Student: What is the target, and where does the binder sit on it?

Tutor: It is a bacterial lipoyl-binding domain-containing protein. The binder, a nanobody, is modelled against a site made of strands and neighboring loops.

Student: Here is the target sequence: MATDILLPKIGFSMTEAQIAEWLAEDGAQVEEGQPLYLLEADKSANEVESPASGTLRIIAQPGETYEVGTVLGTIE

And here is the starting nanobody: QLQLVESGGGLVQAGGSMRLSCAASGSIRIVAIGWHRQAPGKQRELVAAIIFGVADYDDSVKGRFTISRDNTKNTVYLQMNSLKVEDTAVYYCARLDIATLEAIYWGQGTQVTVSS

Predicted structure:
Amino acid sequence: MATDILLPKIGFSMTEAQIAEWLAEDGAQVEEGQPLYLLEADKSANEVESPASGTLRIIAQPGETYEVGTVLGTIE
Amino acid sequence: QLQLVESGGGLVQAGGSMRLSCAASGSIRIVAIGWHRQAPGKQRELVAAIIFGVADYDDSVKGRFTISRDNTKNTVYLQMNSLKVEDTAVYYCARLDIATLEAIYWGQGTQVTVSS
């Protein structure tokens, strides 16, 4: 069963954020709790951890802005 | 469902410090956890959250409260410094929806009373 990687509301007033960088390659094996991407919000970059272990499938592109709750990728 | 049990509340003088604990029945690494509080006659409000290792705070407690976690003990902490009488409330640990920060479910609550 795949796990959706949703853009988290990491700030109380946050409505959108940008992916600055993925910290793992598309298709890589990732572990639950592993730093997975840098999320840029409120002029700071935050490492966001993987919500599951499995194979990373990247959907969201670095440099693009997405609303909170957008599916950024999956872990299969 | 992850069980959440709060502890650490009690009576403290204004200006004092107190640390609340939220013990979880399983791993907290991949869940969003927050502390809400409810003062008498008020709505329950989220004051601190830790989401995939990232912490944020309501403006009313920013700089005074610190949320942290210990993944080896499956415990989330709320360190409250420079306490004010208006911080008096029942404090609840809750699992949060990562997209809305709405509480999915709550612990039983722990009373914090700040006396002048």

How should I read the comparisons?

Tutor: All structures and binding outcomes here are computed predictions, and none has been measured. Each step compares a substitution with the parent, the best design so far. Numbering runs sequentially along each chain, without an antibody scheme.

Student: What does D56Y do in CDR2?

Tutor: It is predicted to be tolerated, and the parent stays. Asp56 touches target Gly11 and Phe12 and hydrogen-bonds to the Phe12 backbone. Tyrosine keeps only the contact with Phe12, so that hydrogen bond appears dispensable here.

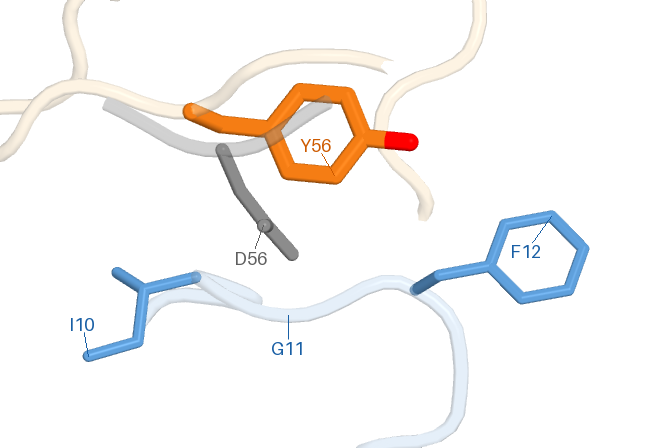
D56Y beside target Ile10, Gly11 and Phe12, with the old side chain gray, the new one orange and target residues blue. Throughout, dashed lines are the polar contacts of just the one model drawn; the text counts only contacts that most of the models share.

Student: And V54I, in the same loop?

Tutor: Predicted binding is about the same, so valine stays. Both side chains rest against target Ile10 and Asn46, and the extra carbon finds no new partner.

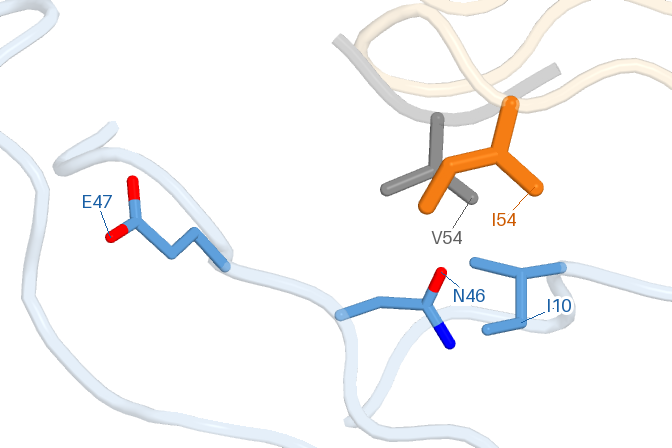
V54I with target Ile10, Asn46 and Glu47.

Student: What about A99L in CDR3?

Tutor: Predicted binding is much stronger, and this becomes the parent. Alanine only grazes target Lys9, Val68 and Gly69, whereas leucine settles against Val68 and Gly69. The longer hydrophobic side chain probably buries surface that a methyl group can hardly reach.

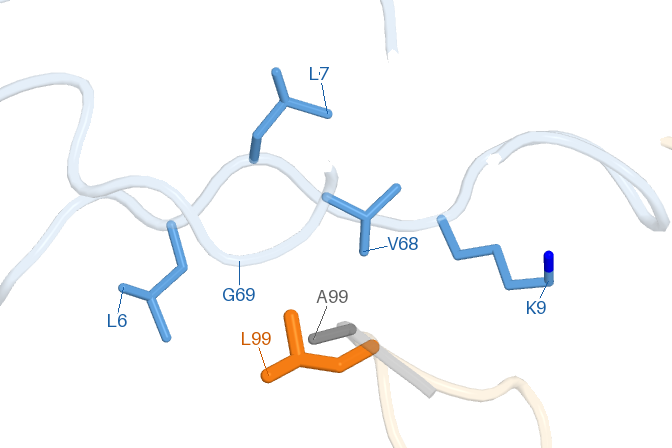
A99L with target Leu6, Leu7, Lys9, Val68 and Gly69.

Student: How does L101D fare, also in CDR3?

Tutor: It is level by the score and is not kept. Leucine lies against target Lys9 and Phe12. Aspartate gives up Phe12 but forms a salt bridge with Lys9, so the loss and gain may cancel.

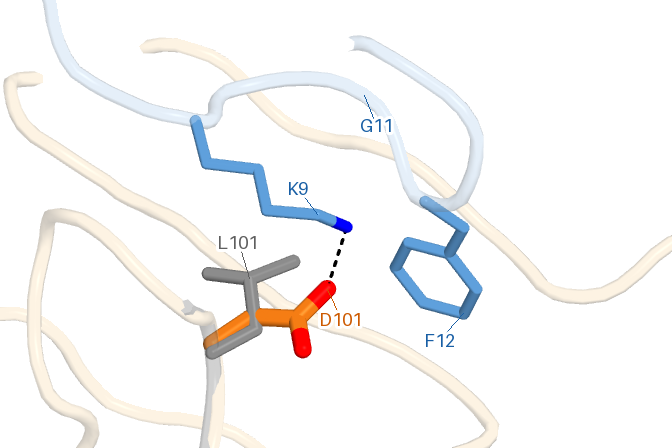
L101D with target Lys9, Gly11 and Phe12.

Student: What happens with I51V in CDR2?

Tutor: The calculation favors it, and it is carried forward. Both residues touch target Ile10, so the contacts don't explain the gain. The smaller side chain may simply fit more comfortably.

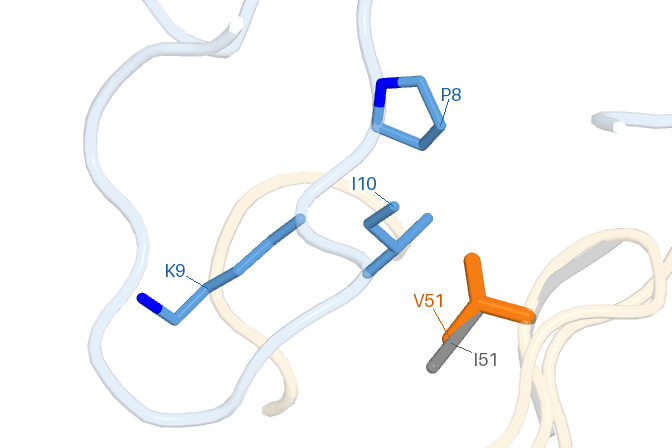
I51V with target Pro8, Lys9 and Ile10.

Student: And V31P in CDR1?

Tutor: It is predicted to be advantageous and joins the parent. Neither residue has a lasting contact with the target. Elsewhere, binder Arg29 gains a salt bridge to target Glu49, binder Ile30 leaves target Glu32 and Pro51, and binder Asp58 leaves target Phe12. Proline restricts the backbone, so it may act by shaping the loop.

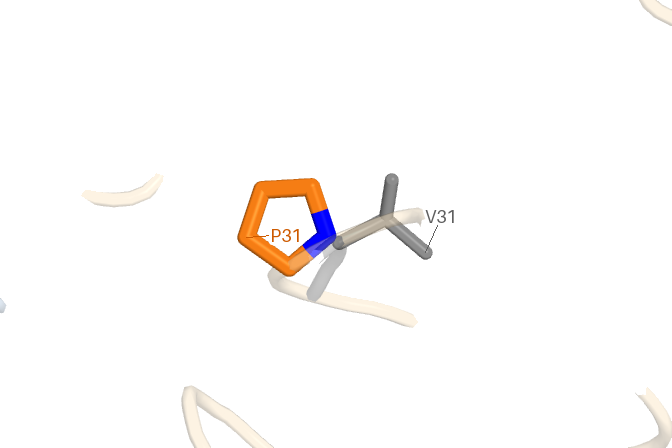
V31P, with no target residue near enough to be drawn.

Student: What if L99A puts the alanine back?

Tutor: Predicted binding is weaker, so Leu99 stays. Its contact with target Val68 and Gly69 dwindles to a faint brush with Lys9 and Val68, although binder Ala49 gains target Phe12. Reaching that patch seems to matter in this parent too.

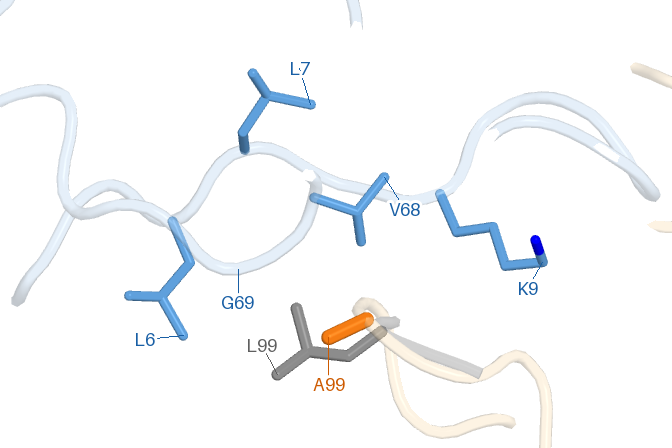
L99A with target Leu6, Leu7, Lys9, Val68 and Gly69.

Student: How about F52Y in CDR2?

Tutor: It is predicted to be harmless, without displacing the parent. Either ring meets target Pro8, Val48, Glu49 and Pro51, and the main chain keeps its hydrogen bond to the Glu49 backbone. The hydroxyl adds no evident interaction.

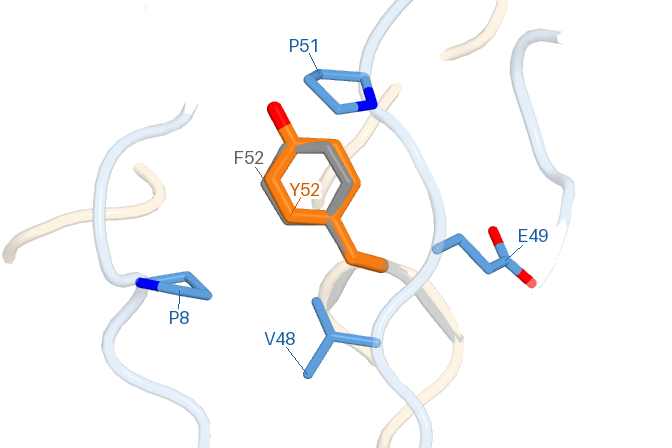
F52Y with target Pro8, Val48, Glu49 and Pro51.

Student: What does R29S do in CDR1?

Tutor: The calculation has no real preference, so arginine remains. Arg29 touches target Glu32 and forms a salt bridge with Glu49. Serine instead hydrogen-bonds to Glu32, while Arg69 of the binder's framework pairs with Glu49, perhaps compensating.

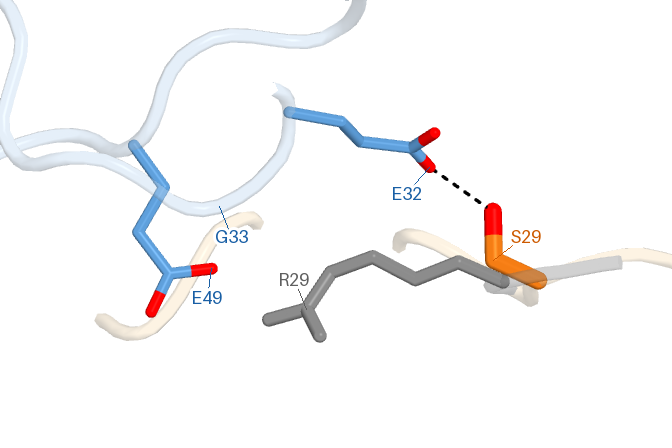
R29S with target Glu32, Gly33 and Glu49.

Student: And R29L?

Tutor: It is predicted to be tolerated, and the parent stands. Leucine touches target Glu32, binder Arg69 again takes over the salt bridge to target Glu49, and binder Asp58 regains target Phe12. Position 29 apparently accepts quite different chemistries.

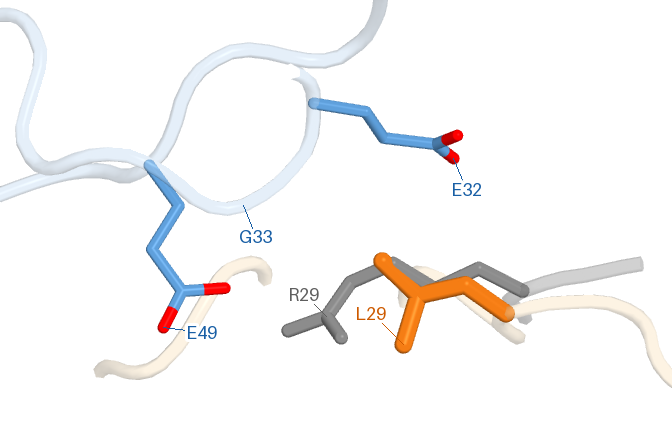
R29L with target Glu32, Gly33 and Glu49.

Student: What comes of F52L?

Tutor: Predicted binding hardly changes, and Phe52 is retained. Leucine no longer leans on target Glu49, but keeps the backbone hydrogen bond to it and still covers Pro8, Val48 and Pro51. This largely nonpolar patch does not seem to require an aromatic ring.

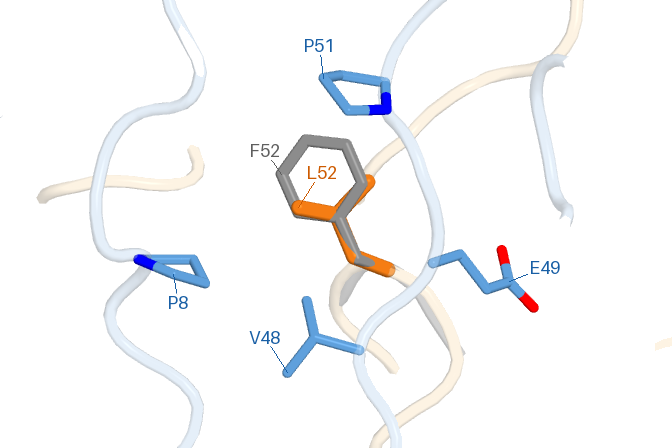
F52L with target Pro8, Val48, Glu49 and Pro51.

Student: How does D56W compare?

Tutor: It is inferior by the score and is dropped. Tryptophan touches target Phe12 but loses Gly11 and the hydrogen bond. Binder Phe52 also loses some contact with target Glu49, while binder Ile98 gains target Leu6. Tyrosine loses the same hydrogen bond without penalty in an earlier parent, so tryptophan's bulk may be the cause.

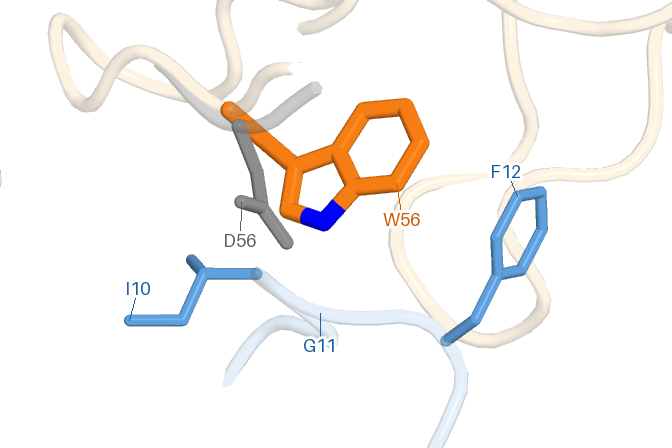
D56W with target Ile10, Gly11 and Phe12.

Student: What about F52N?

Tutor: The calculation disfavors it, so the parent stays. Asparagine preserves the backbone bond to target Glu49, but of the surface the ring covers it holds only Val48. A small polar side chain is probably a poor partner for target Pro8 and Pro51.

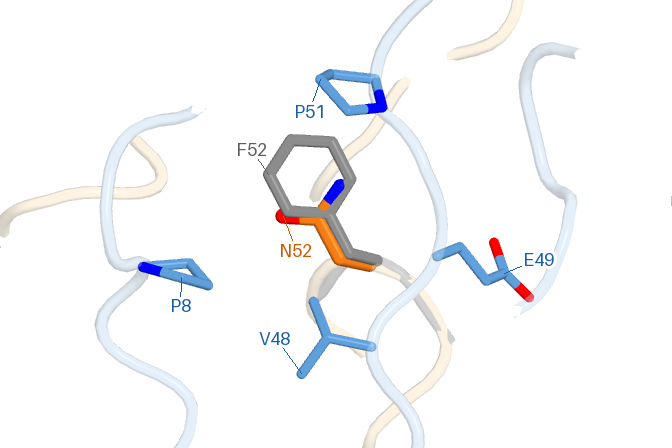
F52N with target Pro8, Val48, Glu49 and Pro51.

Student: And Y57E in CDR2?

Tutor: It is predicted to be neutral and is not adopted. Both residues only skim target Phe12, which may explain the indifference. Nearby, binder Asp58 gains target Phe12 and binder Asp56 loses target Gly11, while binder Arg69 pairs with target Glu49.

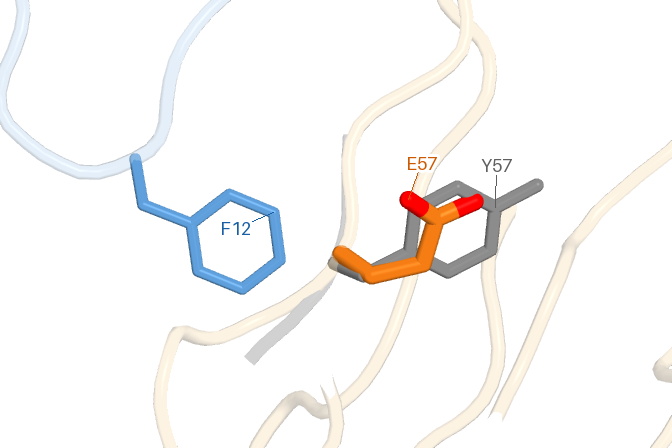
Y57E with target Phe12.

Student: What does the step with F52I show?

Tutor: Predicted binding is much weaker, and Phe52 stays. Isoleucine keeps target Pro8, Val48, Glu49 and the backbone bond, but misses Pro51, and binder Val54 loses target Val48. Since leucine is tolerated, shape seems to count: isoleucine branches next to the backbone. Like asparagine, it fails to reach Pro51, which may contribute to both results.

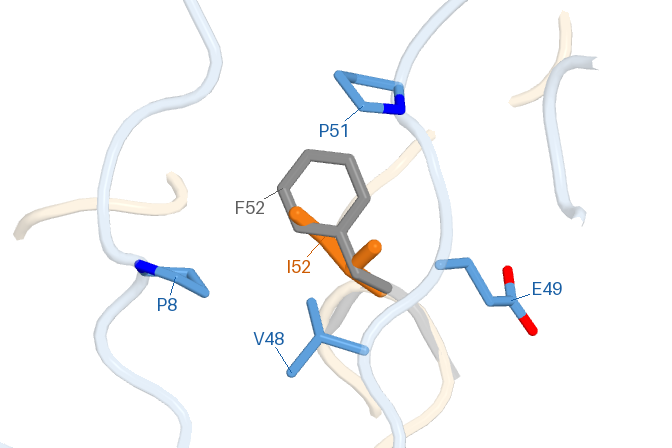
F52I with target Pro8, Val48, Glu49 and Pro51.

Student: How does V54N fare?

Tutor: It is predicted to be very damaging and is discarded. Valine touches target Ile10, Asn46 and Val48. Asparagine loses Val48 and adds a hydrogen bond to the Ile10 backbone. Binder Phe52 also loses target Pro51 and its backbone bond to Glu49, and binder Leu99 loses target Val68. A polar group here seems to unsettle the wider interface.

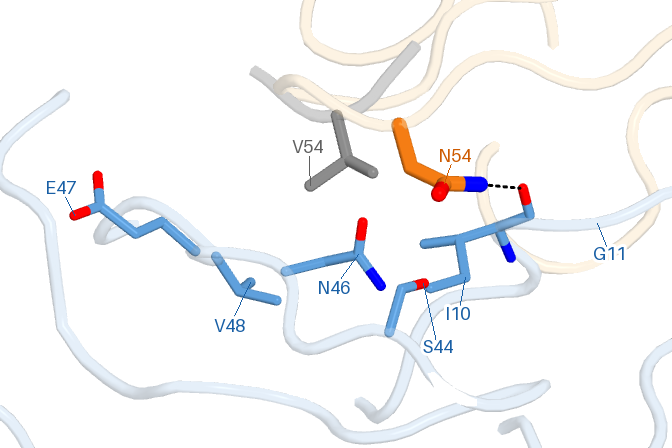
V54N with target Ile10, Gly11, Ser44, Asn46, Glu47 and Val48.

Student: What happens with L101R?

Tutor: The calculation strongly disfavors it, so leucine remains. Arginine keeps target Lys9 and Phe12, adds Gly11, and hydrogen-bonds to the backbones of Ile10 and Gly11, while binder Asp56 loses Gly11. These contacts don't readily explain the drop. Placing a positive charge beside target Lys9, or partly burying it, may be costly.

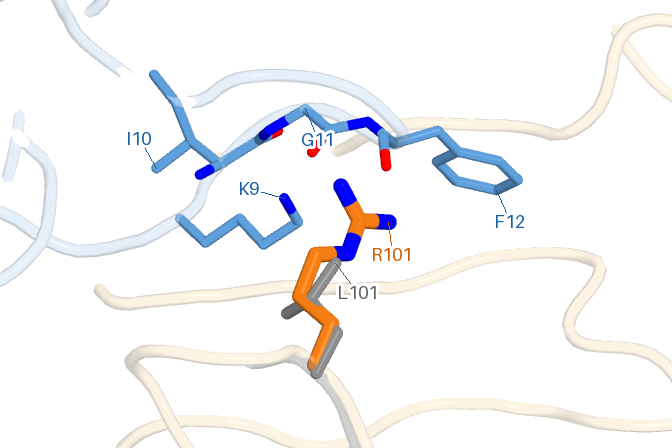
L101R with target Lys9, Ile10, Gly11 and Phe12.

Student: And L101E?

Tutor: It is far inferior by the score, and the parent holds. Glutamate touches target Lys9 but loses Phe12, without the salt bridge that aspartate makes. That uncompensated loss may explain the difference, though the aspartate comparison uses an earlier parent.

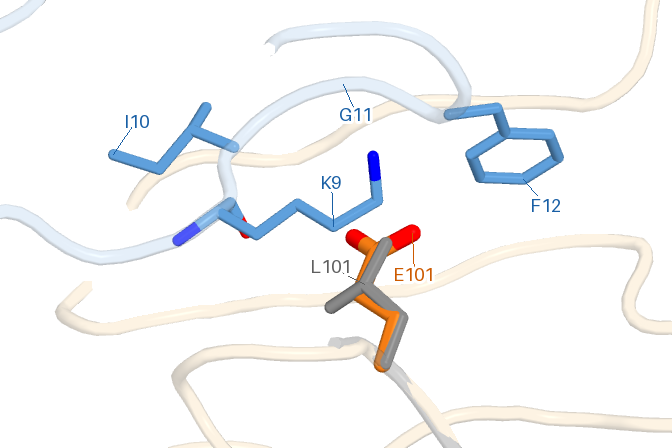
L101E with target Lys9, Ile10, Gly11 and Phe12.

Student: What about Y57L?

Tutor: It is predicted to be harmless, with no gain to carry forward. Leucine, like tyrosine, scarcely reaches target Phe12, suggesting a peripheral position. Binder Asp58 picks up target Phe12, and binder Arg69 forms a salt bridge with target Glu49.

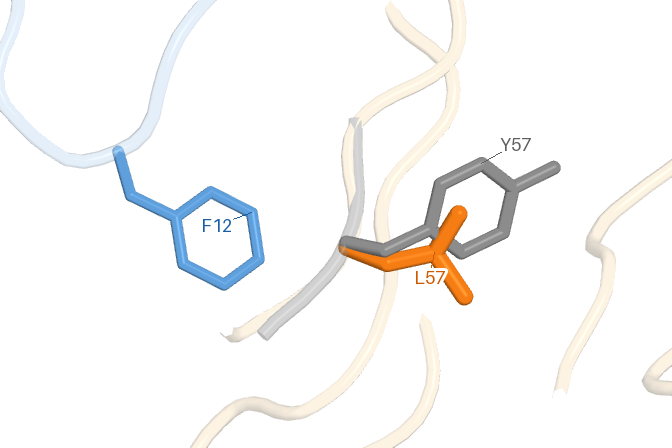
Y57L with target Phe12.

Student: Which design is best overall?

Tutor: The one carrying V31P/I51V/A99L. Its predicted binding is much stronger than that of the starting nanobody, and its interface is modelled with confidence.

Its sequence is: QLQLVESGGGLVQAGGSMRLSCAASGSIRIPAIGWHRQAPGKQRELVAAIVFGVADYDDSVKGRFTISRDNTKNTVYLQMNSLKVEDTAVYYCARLDILTLEAIYWGQGTQVTVSS

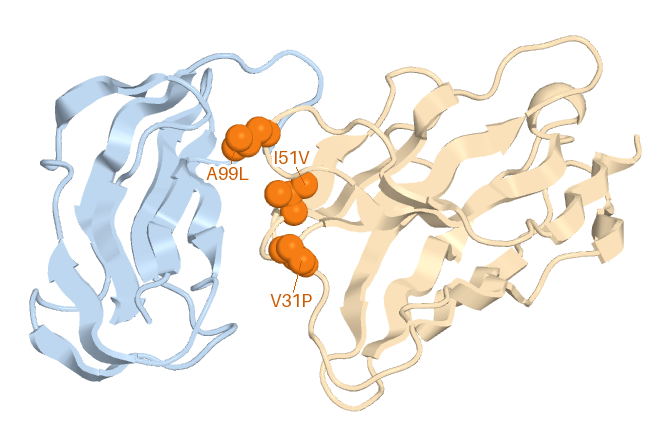
The whole final complex, with the target pale blue, the binder pale orange and the V31P/I51V/A99L side chains as orange spheres.

Student: So what does this target want from a binder?

Tutor: The predictions favor well-fitted hydrophobic side chains. In CDR3, that means Leu99 reaching target Val68 and Gly69, and Leu101 against target Lys9 and Phe12, with aspartate a tolerated alternative at 101 in an earlier parent. In CDR2, they favor Val51 on target Ile10, valine or isoleucine at 54 beside Ile10 and Asn46, and phenylalanine, tyrosine or leucine at 52, spanning target Pro8, Val48 and Pro51.

Around these, the backbones of binder Phe52 and Ile98 pair with those of target Glu49 and Lys9, while binder Leu46 and Asp56 flank target Phe12. Proline is favored at binder position 31, probably for loop shape, and positions 29 and 57 accept varied side chains.

The predictions argue against alanine at 99, asparagine or isoleucine at 52, asparagine at 54, tryptophan at 56, and arginine or glutamate at 101. At 54 and 101, they favor the fitted nonpolar residue even over a replacement that adds hydrogen bonds.